Our target was a LiaF-like C-terminal domain-containing protein from Mucilaginibacter. Its site combined a surface of beta strands with neighbouring loops and the N-terminal segment, and the binder was a nanobody.

The target sequence: MINTAIPFAANPTDSIDSNTVFGEVRKIIISKDFKGGKINNVFGKTELDFTNADIHGLAVLDISETFGETIIIVPEDWRVETDQTLIMATYEDNRQAGAQNINHNKVLIITGCSIFASIKVVRRQY

The starting nanobody: QVQLQESGGGLVQAGGSLRLSCAASGTISSSDIMGWYRQAPGKEREFVATILSSGRTLYADSVKGRFTISRDNAKNTVYLQMNSLKPEDTAVYYCAVVSLGADNYPPYYIYWGQGTQVTVSS

Predicted structure:
Amino acid sequence: MINTAIPFAANPTDSIDSNTVFGEVRKIIISKDFKGGKINNVFGKTELDFTNADIHGLAVLDISETFGETIIIVPEDWRVETDQTLIMATYEDNRQAGAQNINHNKVLIITGCSIFASIKVVRRQY
Amino acid sequence: QVQLQESGGGLVQAGGSLRLSCAASGTISSSDIMGWYRQAPGKEREFVATILSSGRTLYADSVKGRFTISRDNAKNTVYLQMNSLKPEDTAVYYCAVVSLGADNYPPYYIYWGQGTQVTVSS
């Protein structure tokens, strides 16, 4: 039996597509079923605030960043994993130490490539 | 476009094993993320397992230690070996591929198979 995949573009409110060239962008994501998105950041700063968002399963965020900084604010119970290619770049995740109550059905995968750039995953204090 | 061909579902007794396969074809790369989700009647679709382009594997807590995901990059095929099956594993299992697009414009896509039924009898 042949199964044909049906392409499904994420609902616009459940995904993000952000391009930053010089400047700062802050996006507040309130989707309760966030699916992921694509971030392109060249000579800029992007802040993504997921404090009031939610994931059911897995979301993939592809970040392409050159000479920039991306800050990702997540709820405390999200599992965040990176599969980024880093070229003279850094990835920091302050949620890894001693985390309690991680919900493994709320997984955010950060992929893509960062060149002379940084990505920081931080939690929002409540 | 991506085409997904799933196989391996069926009926099995508790404690038994099944192996699911999902072959992806079309515009797909080794960096695309492949995985498995499931949906039991009356419940939301939930994450089961995924394998990252680095080869790292991730599992839901409910299946960790019992399920093993693997991928044959040459065939763009992902497998889910399911051991020590329990009645609560009964669900429709969906293959998923997250493709991040080939250029700077299209958003990423999630491609879903049609699903395959796994039924675990007590």

Residues are numbered sequentially along each chain, not by an antibody scheme. At the outset, CDR2 sat against the target's Glu81 and Asp83, while CDR3 covered its Val60, Lys35 to Gly37, and part of its N-terminal segment. All structures and binding effects here were computed, and would need experiments to confirm them.

## Candidate 1: Y111D

One would expect the Y111D variant to bind about as tightly as the parent sequence, meaning the best design so far. In CDR3, Tyr111 had rested on the target's Ala5 and Pro7. Aspartate seemed a poor match for those nonpolar residues, but the variant could not be placed reliably, so the tie remained unexplained. The tyrosine stayed.

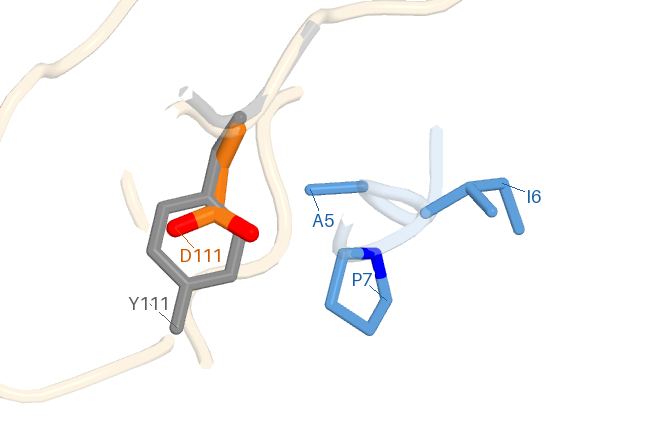
Y111D laid onto the earlier pose, with the old side chain gray, the new one orange, and target Ala5, Ile6 and Pro7 blue. The close-ups each come from a single predicted structure, whose polar contacts are dashed; some don't hold up in repeat predictions, and the text doesn't count them.

## Candidate 2: L58K

Carrying L58K, the binder was predicted to attach less firmly. Its Leu58, in CDR2, had leaned on the target's Glu81. You might imagine a salt bridge from lysine, yet no dependable pose emerged. Perhaps leucine's branched, nonpolar shape mattered more than the nearby charge.

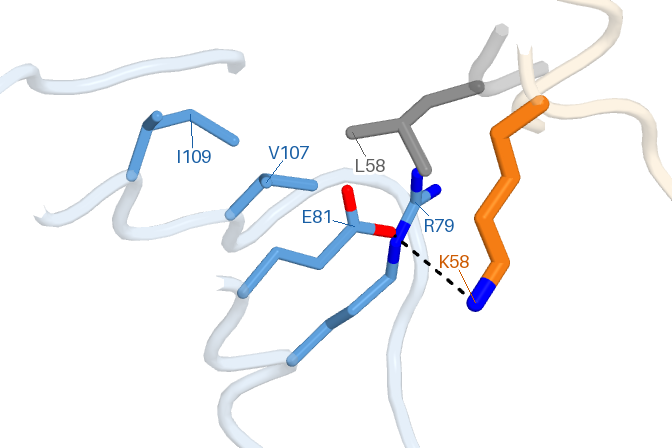
L58K beside target Arg79, Glu81, Val107 and Ile109.

## Candidate 3: Y109H

For Y109H, the computed verdict was destabilizing for binding. Tyr109 of CDR3 had touched the target's Ala9. Histidine's smaller, more polar ring may have covered that spot less well, although the variant's placement was too uncertain to tell.

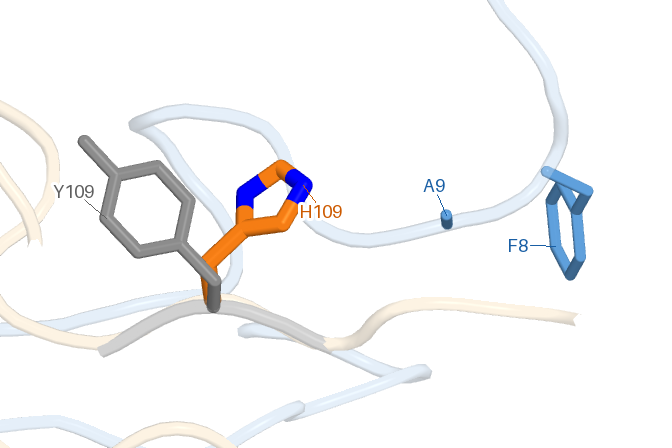
Y109H near target Phe8 and Ala9.

## Candidate 4: L52P

One would expect L52P to bind more weakly than the parent sequence. Leu52 in CDR2 had nestled against the target's Asp83 and Ile109. The model gave no trustworthy arrangement for the variant, but proline could have removed that packing and distorted the loop whose Ser53 and Ser54 hydrogen-bonded to target Asp83.

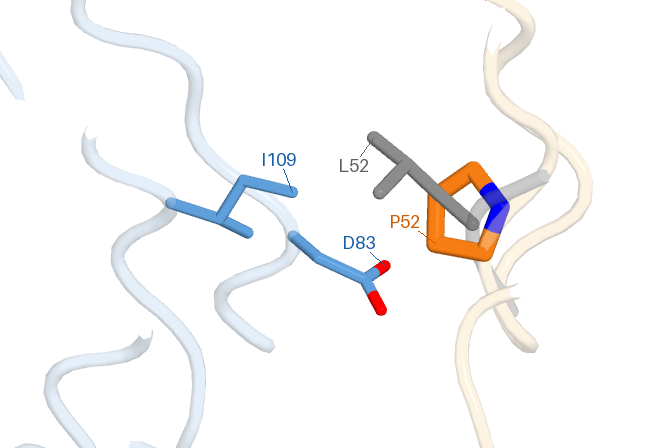
L52P with target Asp83 and Ile109.

## Candidate 5: Y108I

With Y108I, the binder was predicted to attach far more firmly. Tyr108 in CDR3 had lain along the target's Lys35, Gly36 and Gly37, hydrogen-bonding to the backbone of Lys35 and Gly36. Isoleucine gave up those bonds and kept only the glycine contacts. Glycines leave a surface open to close approach, so a compact hydrophobic group may simply have fitted better. This became the parent sequence.

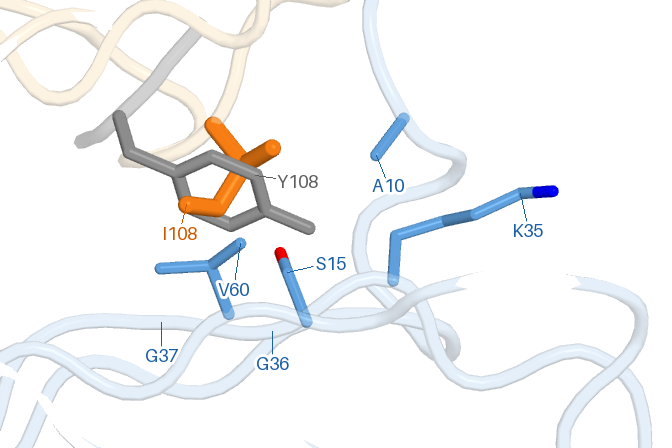
Y108I among target residues including Lys35, Gly36, Gly37 and Val60.

## Candidate 6: L58M

The next substitution was L58M, and the modelled verdict was strongly destabilizing for binding. In the new parent sequence, the binder's Leu58 met both Glu81 and Ile109 of the target. Methionine left the complex without a convincing pose. Like lysine, it is flexible and unbranched, suggesting that hydrophobicity alone was not enough here.

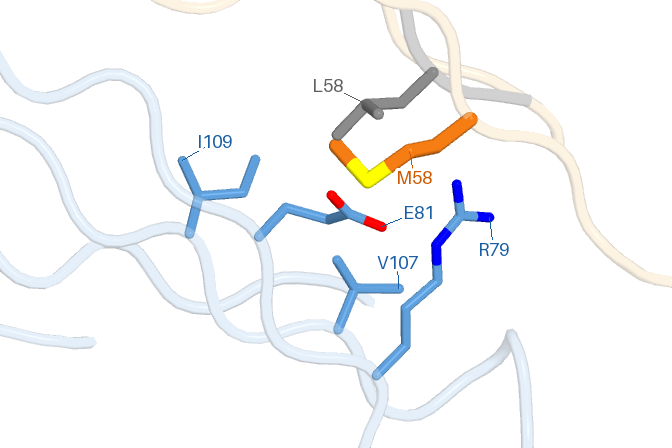
L58M beside target Arg79, Glu81, Val107 and Ile109.

## Candidate 7: L100W

The L100W variant was expected to bind far more weakly than the parent sequence. Leu100 of CDR3 had sat against the target's Val60 and Asp62. Tryptophan's large, rigid ring may not have fitted there, though without a reliable structure that remained an inference.

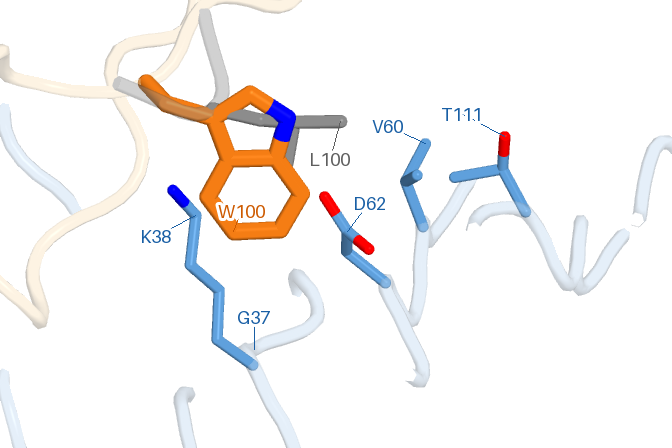
L100W with target Gly37, Lys38, Val60, Asp62 and Thr111.

## Candidate 8: I108R

Carrying I108R, the binder was predicted to hold on far less firmly. Arginine traded isoleucine's packing against target Gly36 and Gly37 for a hydrogen bond to the Gly37 backbone. The binder's Pro107 also lost touch with that glycine, and its Tyr37 replaced its Phe47 against target Gly57 and Leu58. New hydrogen bonding apparently could not repay the lost fit.

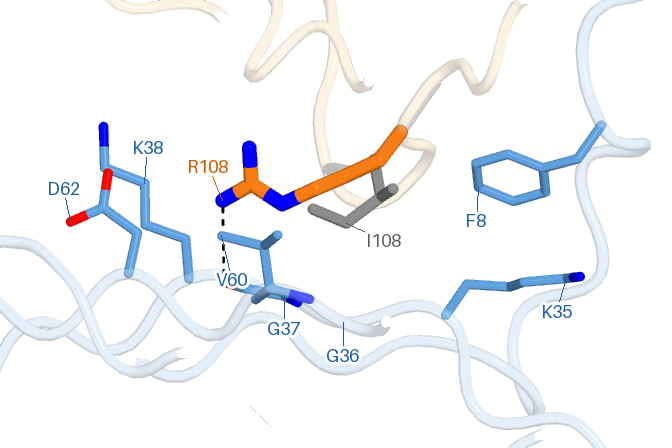
I108R among target residues including Phe8, Gly36, Gly37 and Val60.

## Candidate 9: L100M

For L100M, the computed verdict was a less stable complex. Methionine kept leucine's contacts with target Val60 and Asp62 and also reached Lys38. Elsewhere, however, the binder's Phe47 came away from target Gly57 and Leu58, and its Thr50 from that same leucine. Those losses may have outweighed the local gain, and Leu100 stayed.

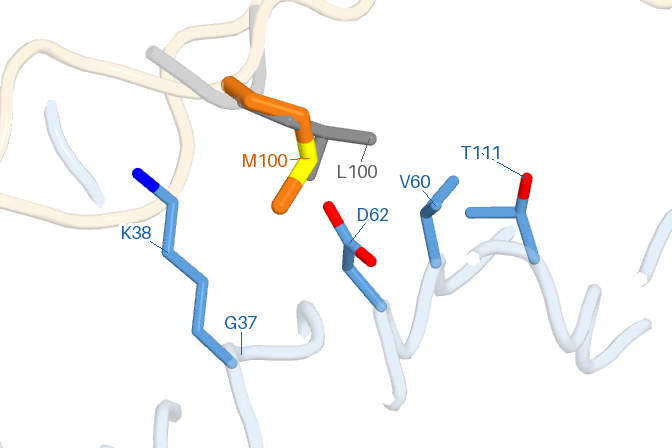
L100M with target Gly37, Lys38, Val60, Asp62 and Thr111.

## Candidate 10: P106E

One would expect the P106E variant to bind more tightly than the parent sequence. Pro106 in CDR3 had touched target Ala9, whereas Glu106 hydrogen-bonded through its backbone to target Lys38, and the pose shifted. The binder's Asp103 backbone also engaged Lys38, while its Val2 and Gln3 gained contacts with target Asn3 and Met1, respectively. Some packing against target Gly57, Leu58 and Val60 was lost.

Notice that glutamate formed no salt bridge. The benefit may instead have come from releasing proline's constraint on the loop. This substitution was carried forward.

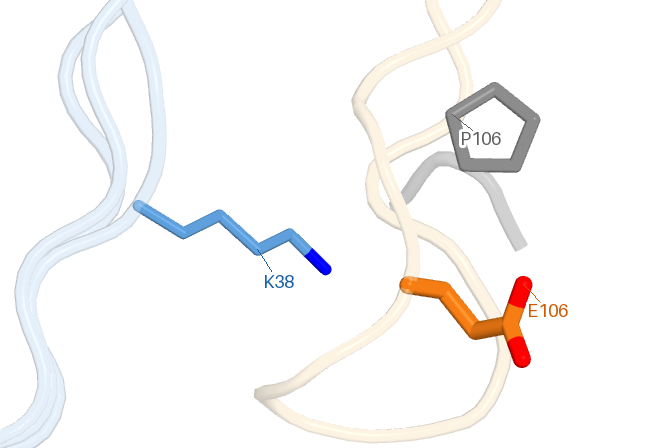
P106E near target Lys38, with the old binder laid onto the new pose.

## Candidate 11: Y59L

With Y59L, the binder was predicted to attach about as firmly as before. Tyr59 in CDR2 had only grazed the target's Arg79, and leucine just brushed Arg79 and His104. The position seemed too peripheral to matter much, and the parent sequence stood.

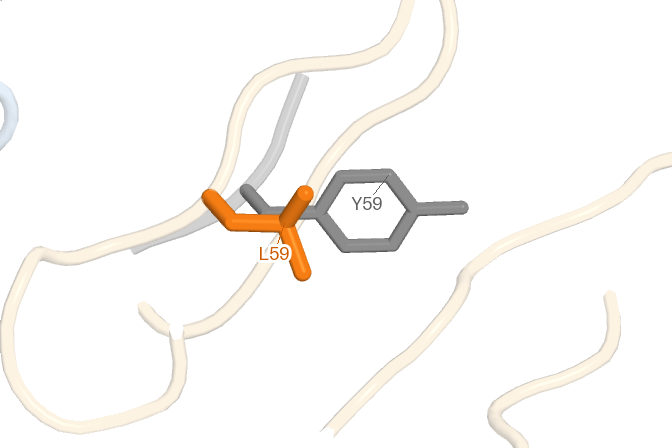
Y59L, with no target residue close enough to be drawn.

## Candidate 12: I108R

I108R came up again, now alongside Glu106, and the modelled verdict was strongly destabilizing for binding. In the shifted pose, Ile108 had been tucked among target Phe8, Gly37, Lys38 and Val60, its backbone hydrogen-bonded to that of Phe8. The arginine variant had no credible placement. A long, positive side chain plausibly clashed with this largely nonpolar patch bordered by lysine.

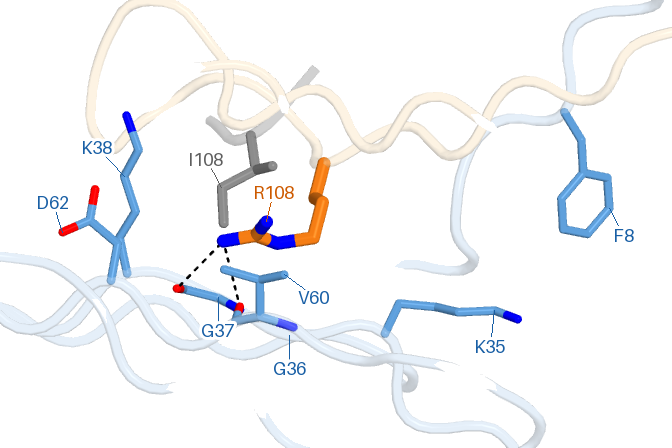
I108R among target residues including Phe8, Gly37, Lys38 and Val60.

## Candidate 13: R56K

The R56K variant was expected to bind more tightly than the parent sequence. Arg56 in CDR2 had packed and formed a salt bridge with target Glu81, and hydrogen-bonded to the backbone of Thr82. Lysine kept only the Glu81 interactions. Meanwhile, the binder's Asp61 and Lys64 gained hydrogen bonds to target His104, and its Phe47 regained target Gly57, although its Gln3 left target Ile2. The smaller cation may have let the framework settle closer. This became the parent sequence.

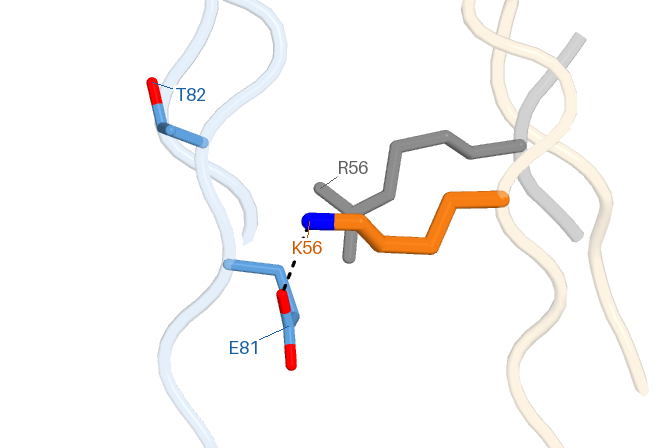
R56K beside target Glu81 and Thr82.

## Candidate 14: I110R

Carrying I110R, the binder was predicted to attach with roughly equal firmness. Ile110 of CDR3 had lain against target Ile6 and Phe8, pairing its backbone with that of Ile6. Arginine instead hydrogen-bonded to the backbone of target Lys35 and Leu58, bringing its charge near that lysine's. Contacts elsewhere were both gained and lost, so the changes perhaps cancelled. Isoleucine was retained.

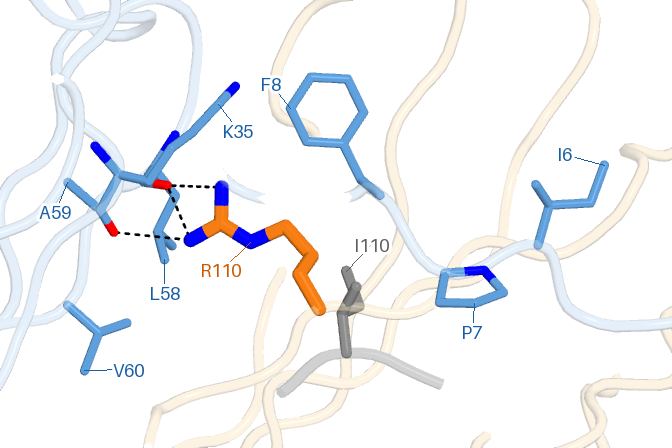
I110R among target residues including Ile6, Phe8, Lys35 and Leu58.

## Candidate 15: V98I

For V98I, the computed verdict was essentially neutral for binding. Val98 in CDR3 had touched target Phe8. Isoleucine reached Val60 as well, and the binder's Trp112 picked up target Ile6. The contacts did not explain why this extra packing brought no clear benefit, and valine stayed.

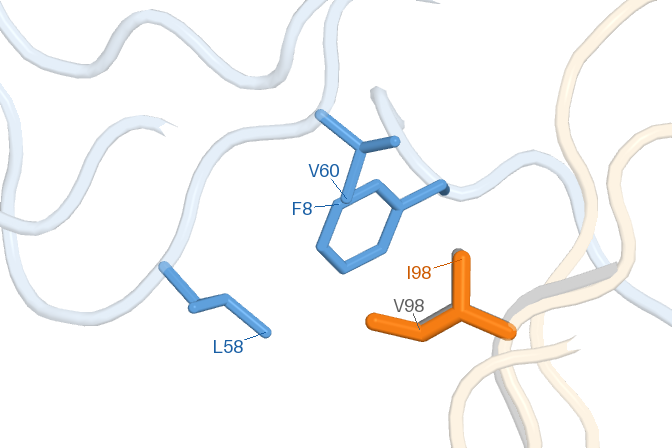
V98I with target Phe8, Leu58 and Val60.

## What the predictions favored

The best design overall was R56K+P106E+Y108I, predicted to bind far better than the start, with a confidently modelled interface.

Its sequence: QVQLQESGGGLVQAGGSLRLSCAASGTISSSDIMGWYRQAPGKEREFVATILSSGKTLYADSVKGRFTISRDNAKNTVYLQMNSLKPEDTAVYYCAVVSLGADNYEPIYIYWGQGTQVTVSS

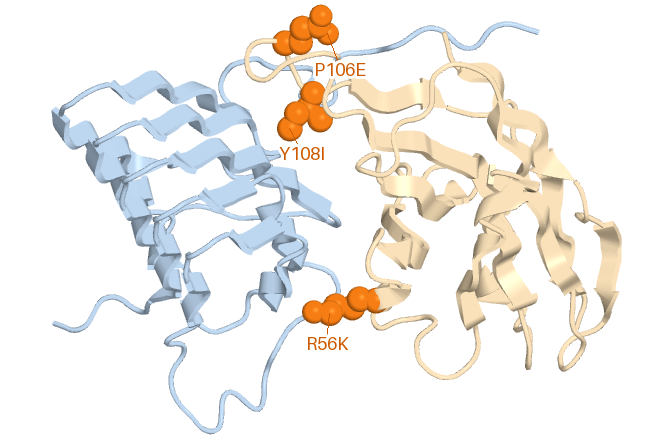
The final complex, with the target pale blue, the binder pale orange, and the side chains of R56K+P106E+Y108I as orange spheres.

So what did this target want? In CDR3, the predictions favored a compact hydrophobic residue at 108, facing target Phe8, Gly37 and Val60. They preferred glutamate to proline at 106, in a loop whose backbone bonded to target Ile6, Phe8 and Lys38. Leucine did best at 100, and tyrosine beat histidine at 109 in the starting design.

In CDR2, they favored leucines at 52 and 58 against target Ile109, and lysine at 56 opposite target Glu81. The binder's Ser53 and Ser54 hydrogen-bonded to target Asp83, though neither was varied. The single substitutions tried at binder positions 59, 98, 110 and 111 made little difference.

The choices to avoid, by these predictions, were arginine at 108, proline at 52, lysine or methionine at 58, and tryptophan or methionine at 100. At all of those binder positions, a branched aliphatic side chain was favored.